Student: The target is a DUF4258 domain-containing protein from Microvirga.

Target sequence: MTATKFRKHPIALLRRHWTIHALEQFCARYDPADYEPEALVDLVDRIEGKYGTAFANPYWDKHSKVMIVAKLTRRNPAVSPKVRIVYDRRTKVIVTVLPLKLDPNRPRRLKTLTV

Starting minibinder sequence: EEEADDLIDRSAIRILEIVSRPELSIPELGRLGQQEVERARAKLLAMKQQGKISPEFFSLGVILLNWLVEREVRLTAERRDQ

Backbone model:
């Protein structure tokens, strides 16, 4: 069998659904110690559980990416439970993480959903 | 950053390999998993001290590997109990 080149599939379930860039942005914009790791791992399943059927509607054909404000289980009750992400509904991948309070110089063209 | 992500990936693979060994008891899986986390932590710490990764990314890596060991050992124990 041809040896599989370096494939990233098994950095935990997380890496199936979060890009490296998204994880770096999560660390840069939020403190990872403030949130339960399970909440990160489970997030795409939660998104698909709430919106997966709706995403099949042709309305979404022109919206491959959506912005999601997700409530994550906290380890630190002093911080907001809300984390803002950009989710590619077609690939089912979190492609980046944004500050909770948006920079007014950033376009708000994406539909915003909550989970 | 890529170097640290690759390290975390390989450590996760090693943890999965450890927990898949049917000849080891659950406490042994835990000990070997912890040993792998400490090995990875030491390498990540060196990268942090060299400025290659942020303190936050270092913390995330260690948190995830510890969580993975705990989760996979628990799931393995549950599987063996059936």
């Amino acid at each position: 069998m041809t040896a599989t080149k370096f494939r990233k599939h098994p950095i935990a379930l997380l890496r199936r659904h979060w890009t490296i860039h998204a994880l770096e942005q999560f660390c840069a914009r939020y403190d990872p110690a403030d949130y339960e790791p399970e909440a990160l791992v489970d997030l795409v399943d939660r998104i698909e559980g709430k919106y997966g059927t709706a995403f099949a509607n042709p309305y979404w054909d022109k919206h491959s990416k959506v912005m999601i404000v997700a409530k994550l289980t906290r380890r630190n009750p002093a911080v907001s439970p809300k984390v803002r992400i950009v989710y590619d509904r077609r690939t089912k991948v979190i492609v980046t993480v944004l500050p909770l309070k948006l920079d007014p110089n950033r376009p708000r063209r994406l539909k915003t959903l909550t989970v | 950053e890529e170097e640290a992500d690759d390290l975390i990936d390989r450590s996760a693979i090693r943890i999965l390999e450890i927990v898949s060994r049917p000849e080891l008891s659950i406490p042994e899986l835990g000990r070997l998993g912890q040993q792998e986390v400490e090995r990875a932590r030491a390498k990540l710490l060196a990268m942090k001290q060299q400025g290659k990764i942020s303190p936050e990314f270092f913390s995330l890596g260690v948190i995830l590997l510890n969580w993975l060991v705990e989760r996979e050992v628990r799931l393995t124990a549950e599987r063996r109990d059936q």

Tutor: Every structure and every change in binding here is a computed prediction, not a measurement.

Student: Can you tell me how binding shifts, if at all, with E to N at position 56 of the binder?

Tutor: Predicted binding shifts upward. In helix 3 of the binder, E56 simply rests against target C27. N56 keeps that contact, donates a hydrogen bond to the C27 backbone and also reaches target P32. A neutral amide can offer a hydrogen to a backbone carbonyl, which a charged carboxylate cannot, and that probably explains the gain. This mutant becomes the incumbent, the design on which further edits are made.

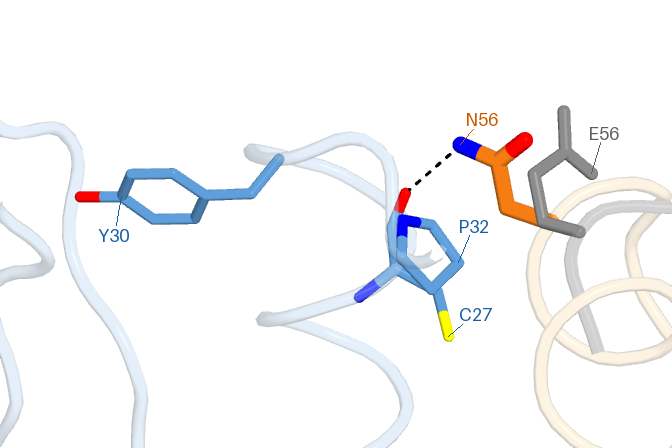
E to N at binder position 56, with the old side chain in gray, the new one in orange and target C27, Y30 and P32 in blue. Throughout, dashed lines are the polar contacts of just the one model drawn; only those that persist from model to model count as bonds in the text.

Student: Does W to I at position 67 improve or worsen binding?

Tutor: It worsens predicted binding greatly. Binder W67, in helix 3, lies against target P10, P37, E38 and V41. With isoleucine, the binder has no reliable placement, so there are no new contacts to compare. A small branched side chain presumably cannot span the surface that the broad indole ring covers. The incumbent keeps W67.

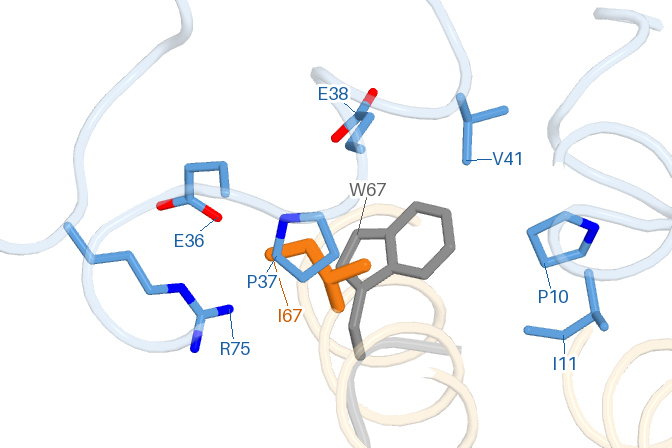
W to I at position 67, with target P10, P37, E38 and V41.

Student: Does N to D at position 56 improve binding, or is it a liability?

Tutor: It's predicted to be a serious liability. Binder N56 touches target C27 and P32 and bonds to the C27 backbone, whereas the mutant's binding arrangement is uncertain. Aspartate has almost the same shape as asparagine, but carries a negative charge and lacks the donor group, which suggests that size alone is not enough here. N56 stays.

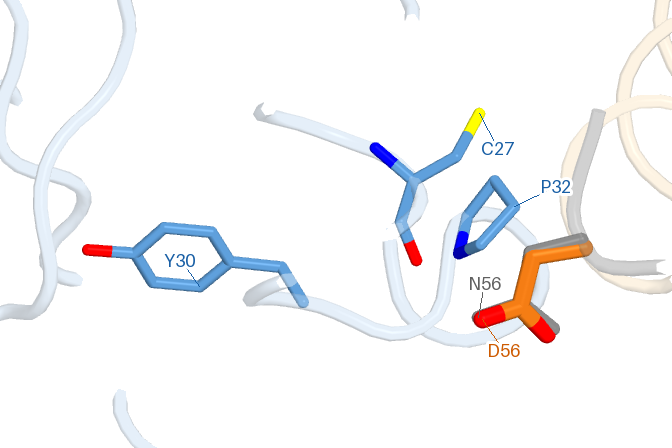
N to D at position 56, laid onto the incumbent's pose, with target C27, Y30 and P32.

Student: Does W to L at position 67 favor binding or disfavor it?

Tutor: It strongly disfavors it in the prediction. The fit of binder W67 against target P10, P37, E38 and V41 gives way to a complex too uncertain to interpret. Leucine and isoleucine are both hydrophobic, so this patch seems to need the size or flat face of the ring as well. W67 is retained.

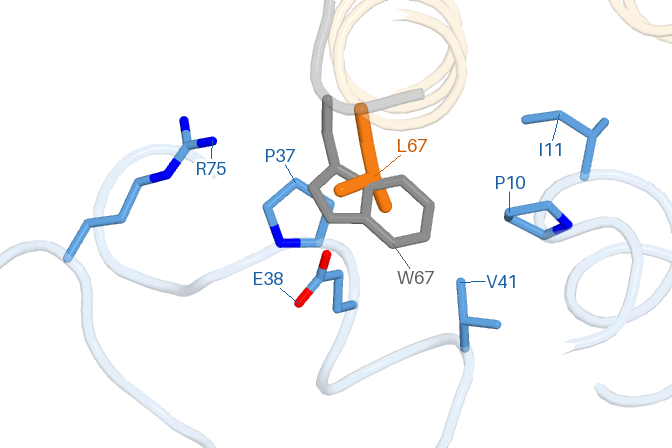
W to L at position 67, with target P10, P37, E38 and V41.

Student: How does L to M at position 16 change affinity for the target?

Tutor: It raises predicted affinity a great deal. In binder helix 1, both L16 and M16 lean on target H9, and elsewhere binder F57 gains a contact with target L23. Unbranched, flexible methionine may settle more comfortably against the histidine, though the contacts do not really explain so large a gain. M16 joins N56 in the incumbent.

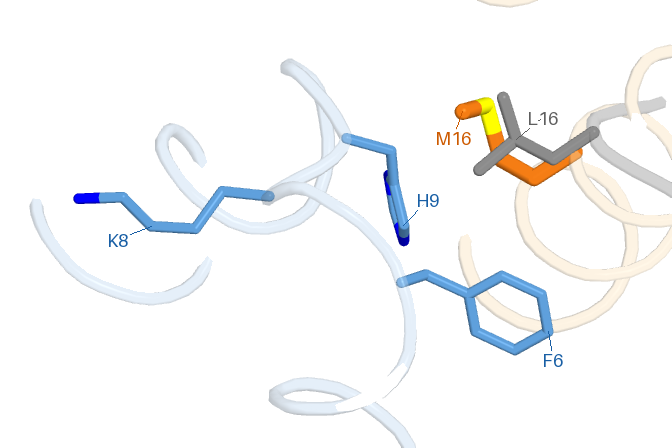
L to M at position 16, with target F6, K8 and H9.

Student: For I to W at position 63, which way does binding move, if at all?

Tutor: Downward: modelled binding deteriorates. Binder I63, in helix 3, meets target P32, A33 and P37, while W63 keeps the prolines and loses A33. Elsewhere, binder F57 reaches target I20 and binder R71 forms a salt bridge with target E38, but binder E2 leaves target I20, and binder D5 and D6 lose contacts with target R15. The bulky ring may tilt the binder at the expense of helix 1. I63 stays.

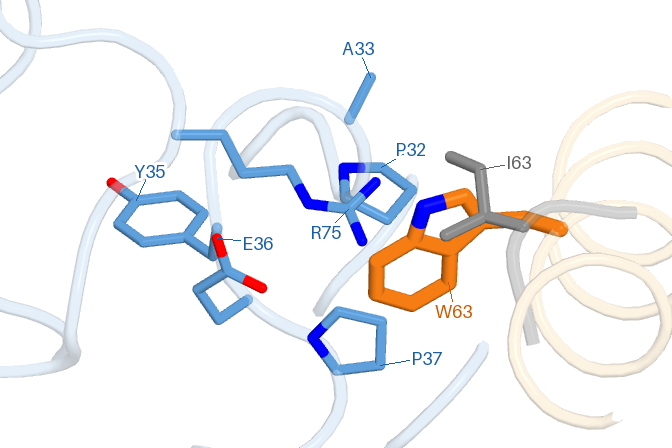
I to W at position 63, with target P32, A33 and P37.

Student: How does binding shift, if at all, with N to L at position 56?

Tutor: It is predicted to shift sharply downward. Binder L56 touches target C27 and A28, but lacks the backbone hydrogen bond and the contact with target P32 that N56 provides. Binder E2, F57 and L60 also lose touch with target I20, C27 and P32, respectively. Glutamate, aspartate and leucine all lack asparagine's side-chain donor, which strengthens the case that this bond matters. The incumbent keeps N56.

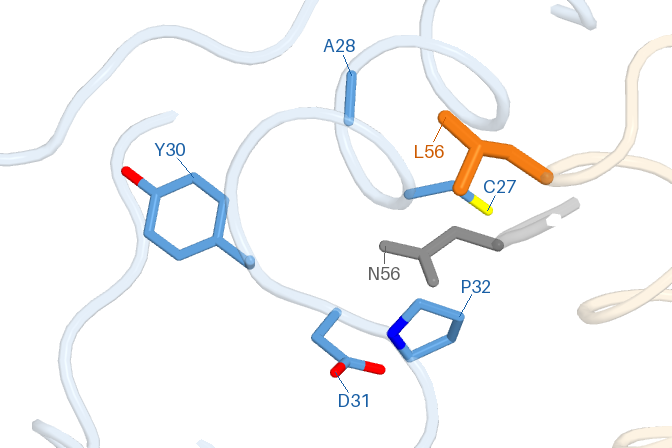
N to L at position 56, with target C27, A28 and P32.

Student: Can you tell me whether L to A at position 64 improves or worsens binding?

Tutor: It worsens computed binding severely. Binder L64 extends from helix 3 to target I11 and L14, a hydrophobic patch. The alanine mutant finds no convincing position on the target, probably because a methyl group leaves a gap where leucine fills the space. L64 remains.

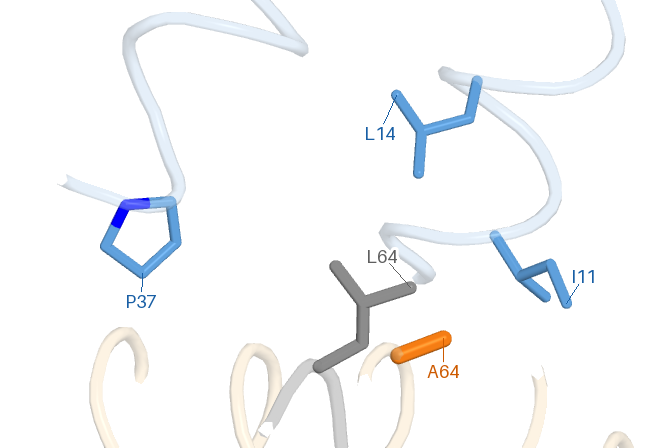
L to A at position 64, with target I11, L14 and P37.

Student: Is D to E at position 5 an improvement or a liability?

Tutor: It's a liability for predicted binding. In binder helix 1, either acid touches target R15 and I20 and forms a salt bridge with R15. However, E5 lacks the backbone hydrogen bond that links D5 with that arginine, and binder F57 loses its contact with target C27. With the charge unchanged, the extra length is the likely problem. D5 stays.

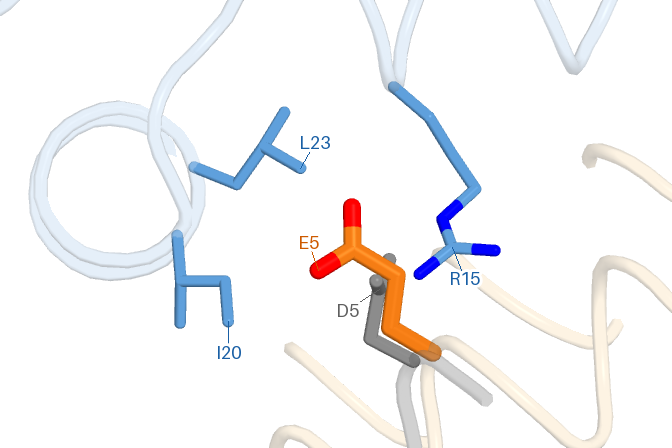
D to E at position 5, with target R15, I20 and L23.

Student: Does I to D at position 13 favor binding or disfavor it?

Tutor: It favors it, according to the prediction. Binder I13, in helix 1, only grazes target H9, whereas D13 forms a hydrogen bond with it. Binder L68 also comes into contact with that histidine. A carboxylate can accept a hydrogen bond from an imidazole ring, so the edit plausibly turns an underused hydrophobic position into a useful polar one. D13 enters the incumbent alongside M16 and N56.

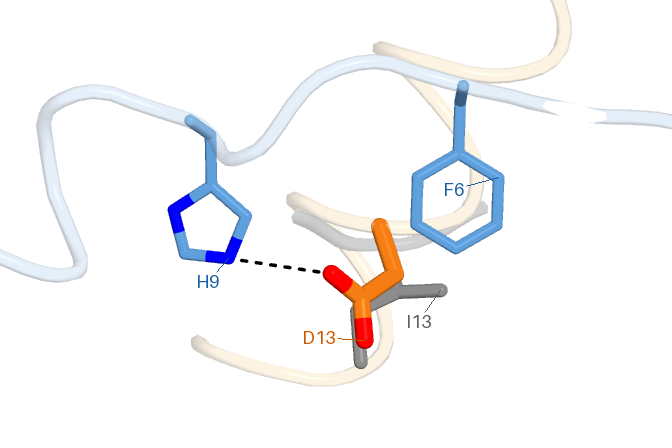
I to D at position 13, with target F6 and H9.

Student: What does M to T at position 16 do to affinity?

Tutor: It is expected to lower it substantially. In the incumbent, binder M16 lies along target R7 and H9. T16 touches only R7, and binder F57 loses target L23. Both leucine and methionine reach the histidine, so threonine, which branches close to the backbone, is probably too short. M16 is kept.

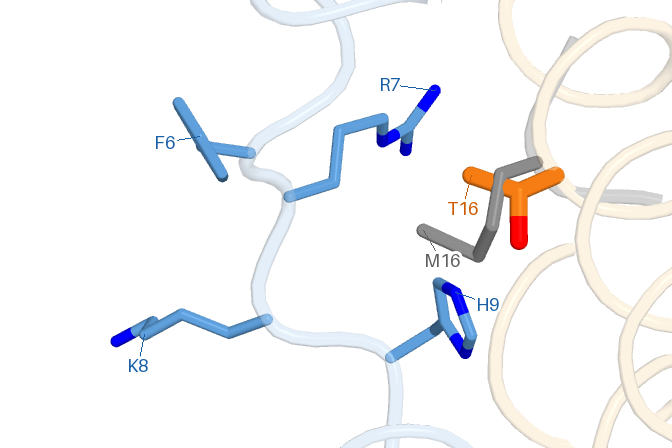
M to T at position 16, with target F6, R7, K8 and H9.

Student: For A to Y at position 12, what is the direction of any change in binding?

Tutor: Steeply downward, in the prediction. Binder A12, in helix 1, sits against target H9, and with tyrosine there the complex cannot be modelled with confidence. When a side chain as short as alanine makes contact, the partners are already close, so there may be no room for a ring. The incumbent is unchanged.

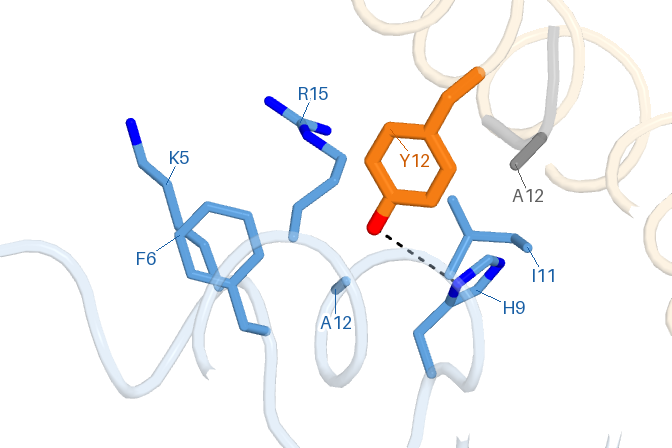
A to Y at binder position 12, with target H9, I11, A12 and R15.

Student: Could you tell me how binding shifts, if at all, with L to S at position 60?

Tutor: Modelled binding shifts far downward. Binder L60 covers target C27 and P32, about a turn along helix 3 from binder N56. The serine mutant has no dependable bound arrangement. A small polar side chain probably cannot replace leucine's cover over this largely nonpolar surface. L60 stays.

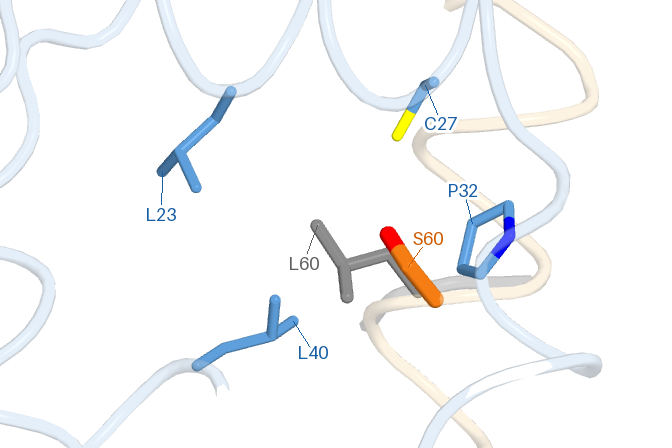
L to S at position 60, laid onto the incumbent's pose, with target L23, C27, P32 and L40.

Student: Can you tell me whether I to W at position 8 improves or worsens binding to the target?

Tutor: It is predicted to worsen it greatly. Binder I8, in helix 1, just brushes target I11. W8 instead meets target I20 and L23, and the whole binder moves. Binder A12 and D13 now engage target R15, and binder I15 reaches target I11, while binder E1 and E2 leave target E24 and I20. It seems that accommodating the ring displaces a better overall fit, so new contacts need not mean progress. The incumbent keeps I8.

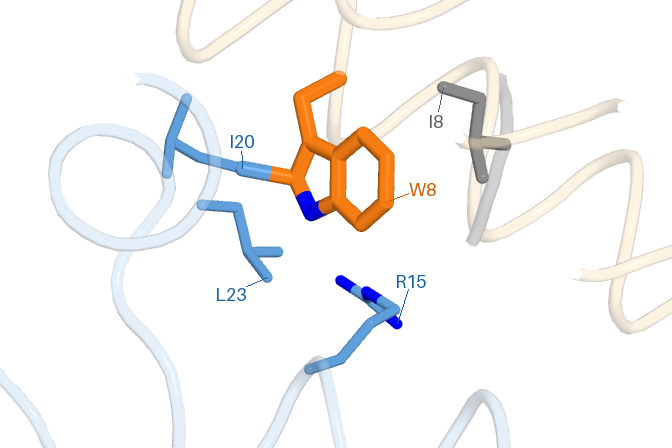
I to W at position 8, with the old binder laid onto the new pose, beside target R15, I20 and L23.

Student: Does D to E at position 9 help binding, or is it a liability?

Tutor: Neither; it looks about neutral in the prediction. In binder helix 1, both acids form a salt bridge with target R15. E9 gives up the hydrogen bond to target H9 and touches the target's A12. Meanwhile, the binder's own A12 gains target I11, and binder L68 loses target H9. These changes may roughly cancel, and D9 stays.

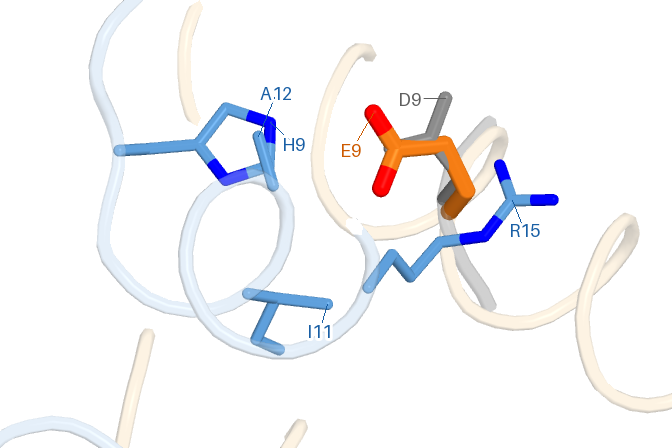
D to E at position 9, with target H9, I11, A12 and R15.

Student: Is binding favored or disfavored by A to D at position 12?

Tutor: Predicted binding is heavily disfavored. Binder A12 tucks against target H9, but the aspartate mutant yields no trustworthy complex. Although aspartate suits neighboring position 13, here it may force a larger, charged group into a tight space with little access to water. The binder keeps A12.

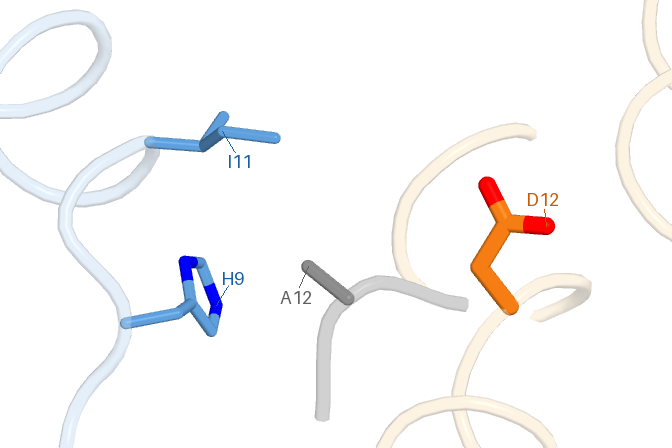
A to D at position 12, laid onto the incumbent's pose, with target H9 and I11.

Student: How does A to L at position 12 change affinity?

Tutor: It lowers expected affinity drastically. Again, the close fit of binder A12 against target H9 is replaced by an uncertain placement. Aromatic, acidic and aliphatic replacements all fare badly, so their shared extra bulk is the simplest explanation. Alanine remains in the incumbent.

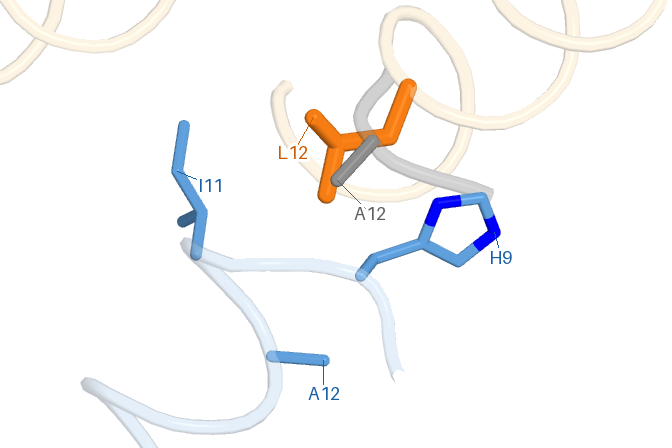
A to L at binder position 12, with target H9, I11 and A12.

Student: For R to F at position 71, in which direction does binding go, if either?

Tutor: Downward: computed binding deteriorates greatly. In binder helix 3, both R71 and F71 touch target P10, so the local contact does not explain the drop. Farther along the interface, binder N56, F57 and I63 lose target P32, C27 and P37, respectively. The rigid ring may disturb how the whole helix sits, though losing the charge could also matter. R71 stays.

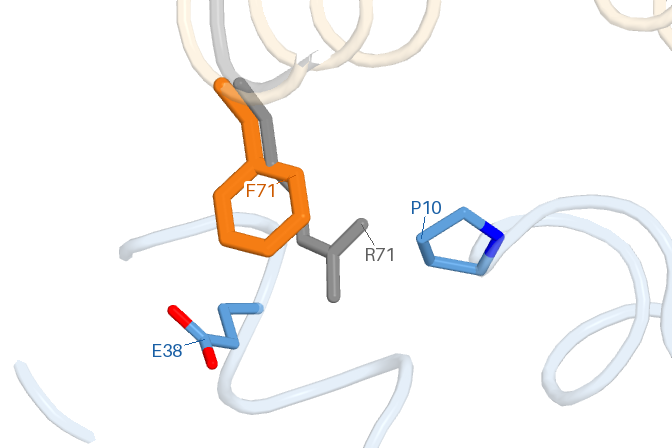
R to F at position 71, with target P10 and E38.

Student: How does binding shift, if at all, with E to A at position 1?

Tutor: It shifts upward in the prediction. Binder E1, in the loop at the start of the chain, touches target E24, bringing negative charges close together. A1 keeps the contact without the acidic side chain, so relief of that repulsion is the likely benefit. This mutant becomes the incumbent.

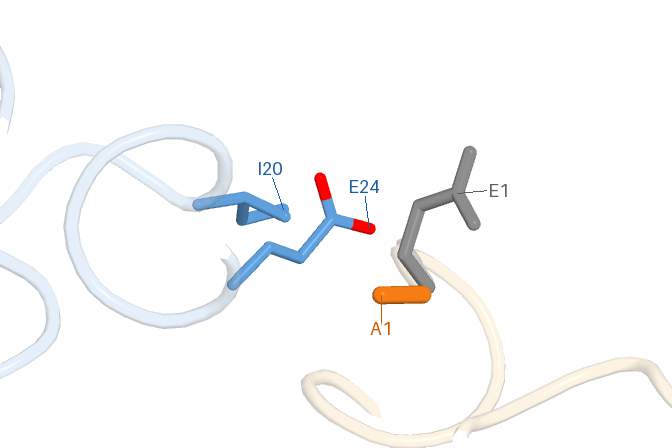
E to A at position 1, with target I20 and E24.

Student: Which design ranks best overall?

Tutor: The one combining E to A at position 1, I to D at position 13, L to M at position 16 and E to N at position 56. It is predicted to bind far better than the starting design, and its interface is modelled with confidence.

Its sequence is: AEEADDLIDRSADRIMEIVSRPELSIPELGRLGQQEVERARAKLLAMKQQGKISPNFFSLGVILLNWLVEREVRLTAERRDQ

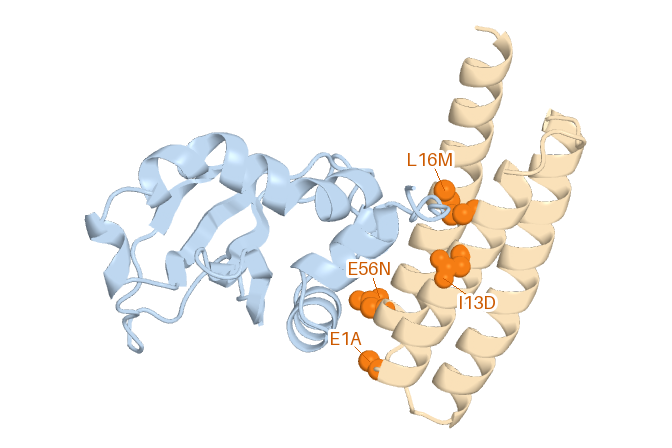
The whole final complex, with the target in pale blue, the binder in pale orange and the side chains that differ from the start as orange spheres.

Student: What does this target want from a binder?

Tutor: The predictions favor a mostly hydrophobic face on binder helix 3: leucine at 60 against target C27 and P32, leucine at 64 against target I11 and L14, and tryptophan at 67 across target P10, P37, E38 and V41. At one end, asparagine at 56 bonds to the backbone of target C27 and, in the final design, Y30. Isoleucine is preferred to tryptophan at 63, and arginine to phenylalanine at 71. Binder F57 and L68 add packing, although no mutant tests them directly.

On helix 1, they favor acids facing the target's basic and polar residues. Binder D5, D6 and D9 pair with target R15, while binder D9 and D13 engage target K8 and H9. That histidine is also best matched by a tiny alanine at binder position 12 and a long, flexible methionine at 16.

The predictions argue against adding bulk at 8, 12 or 63, shrinking the side chains at 16, 60, 64 or 67, removing the donor at 56, or placing an acid beside target E24. Even lengthening an acid deserves care, since it looks neutral at position 9 but costs predicted binding at position 5.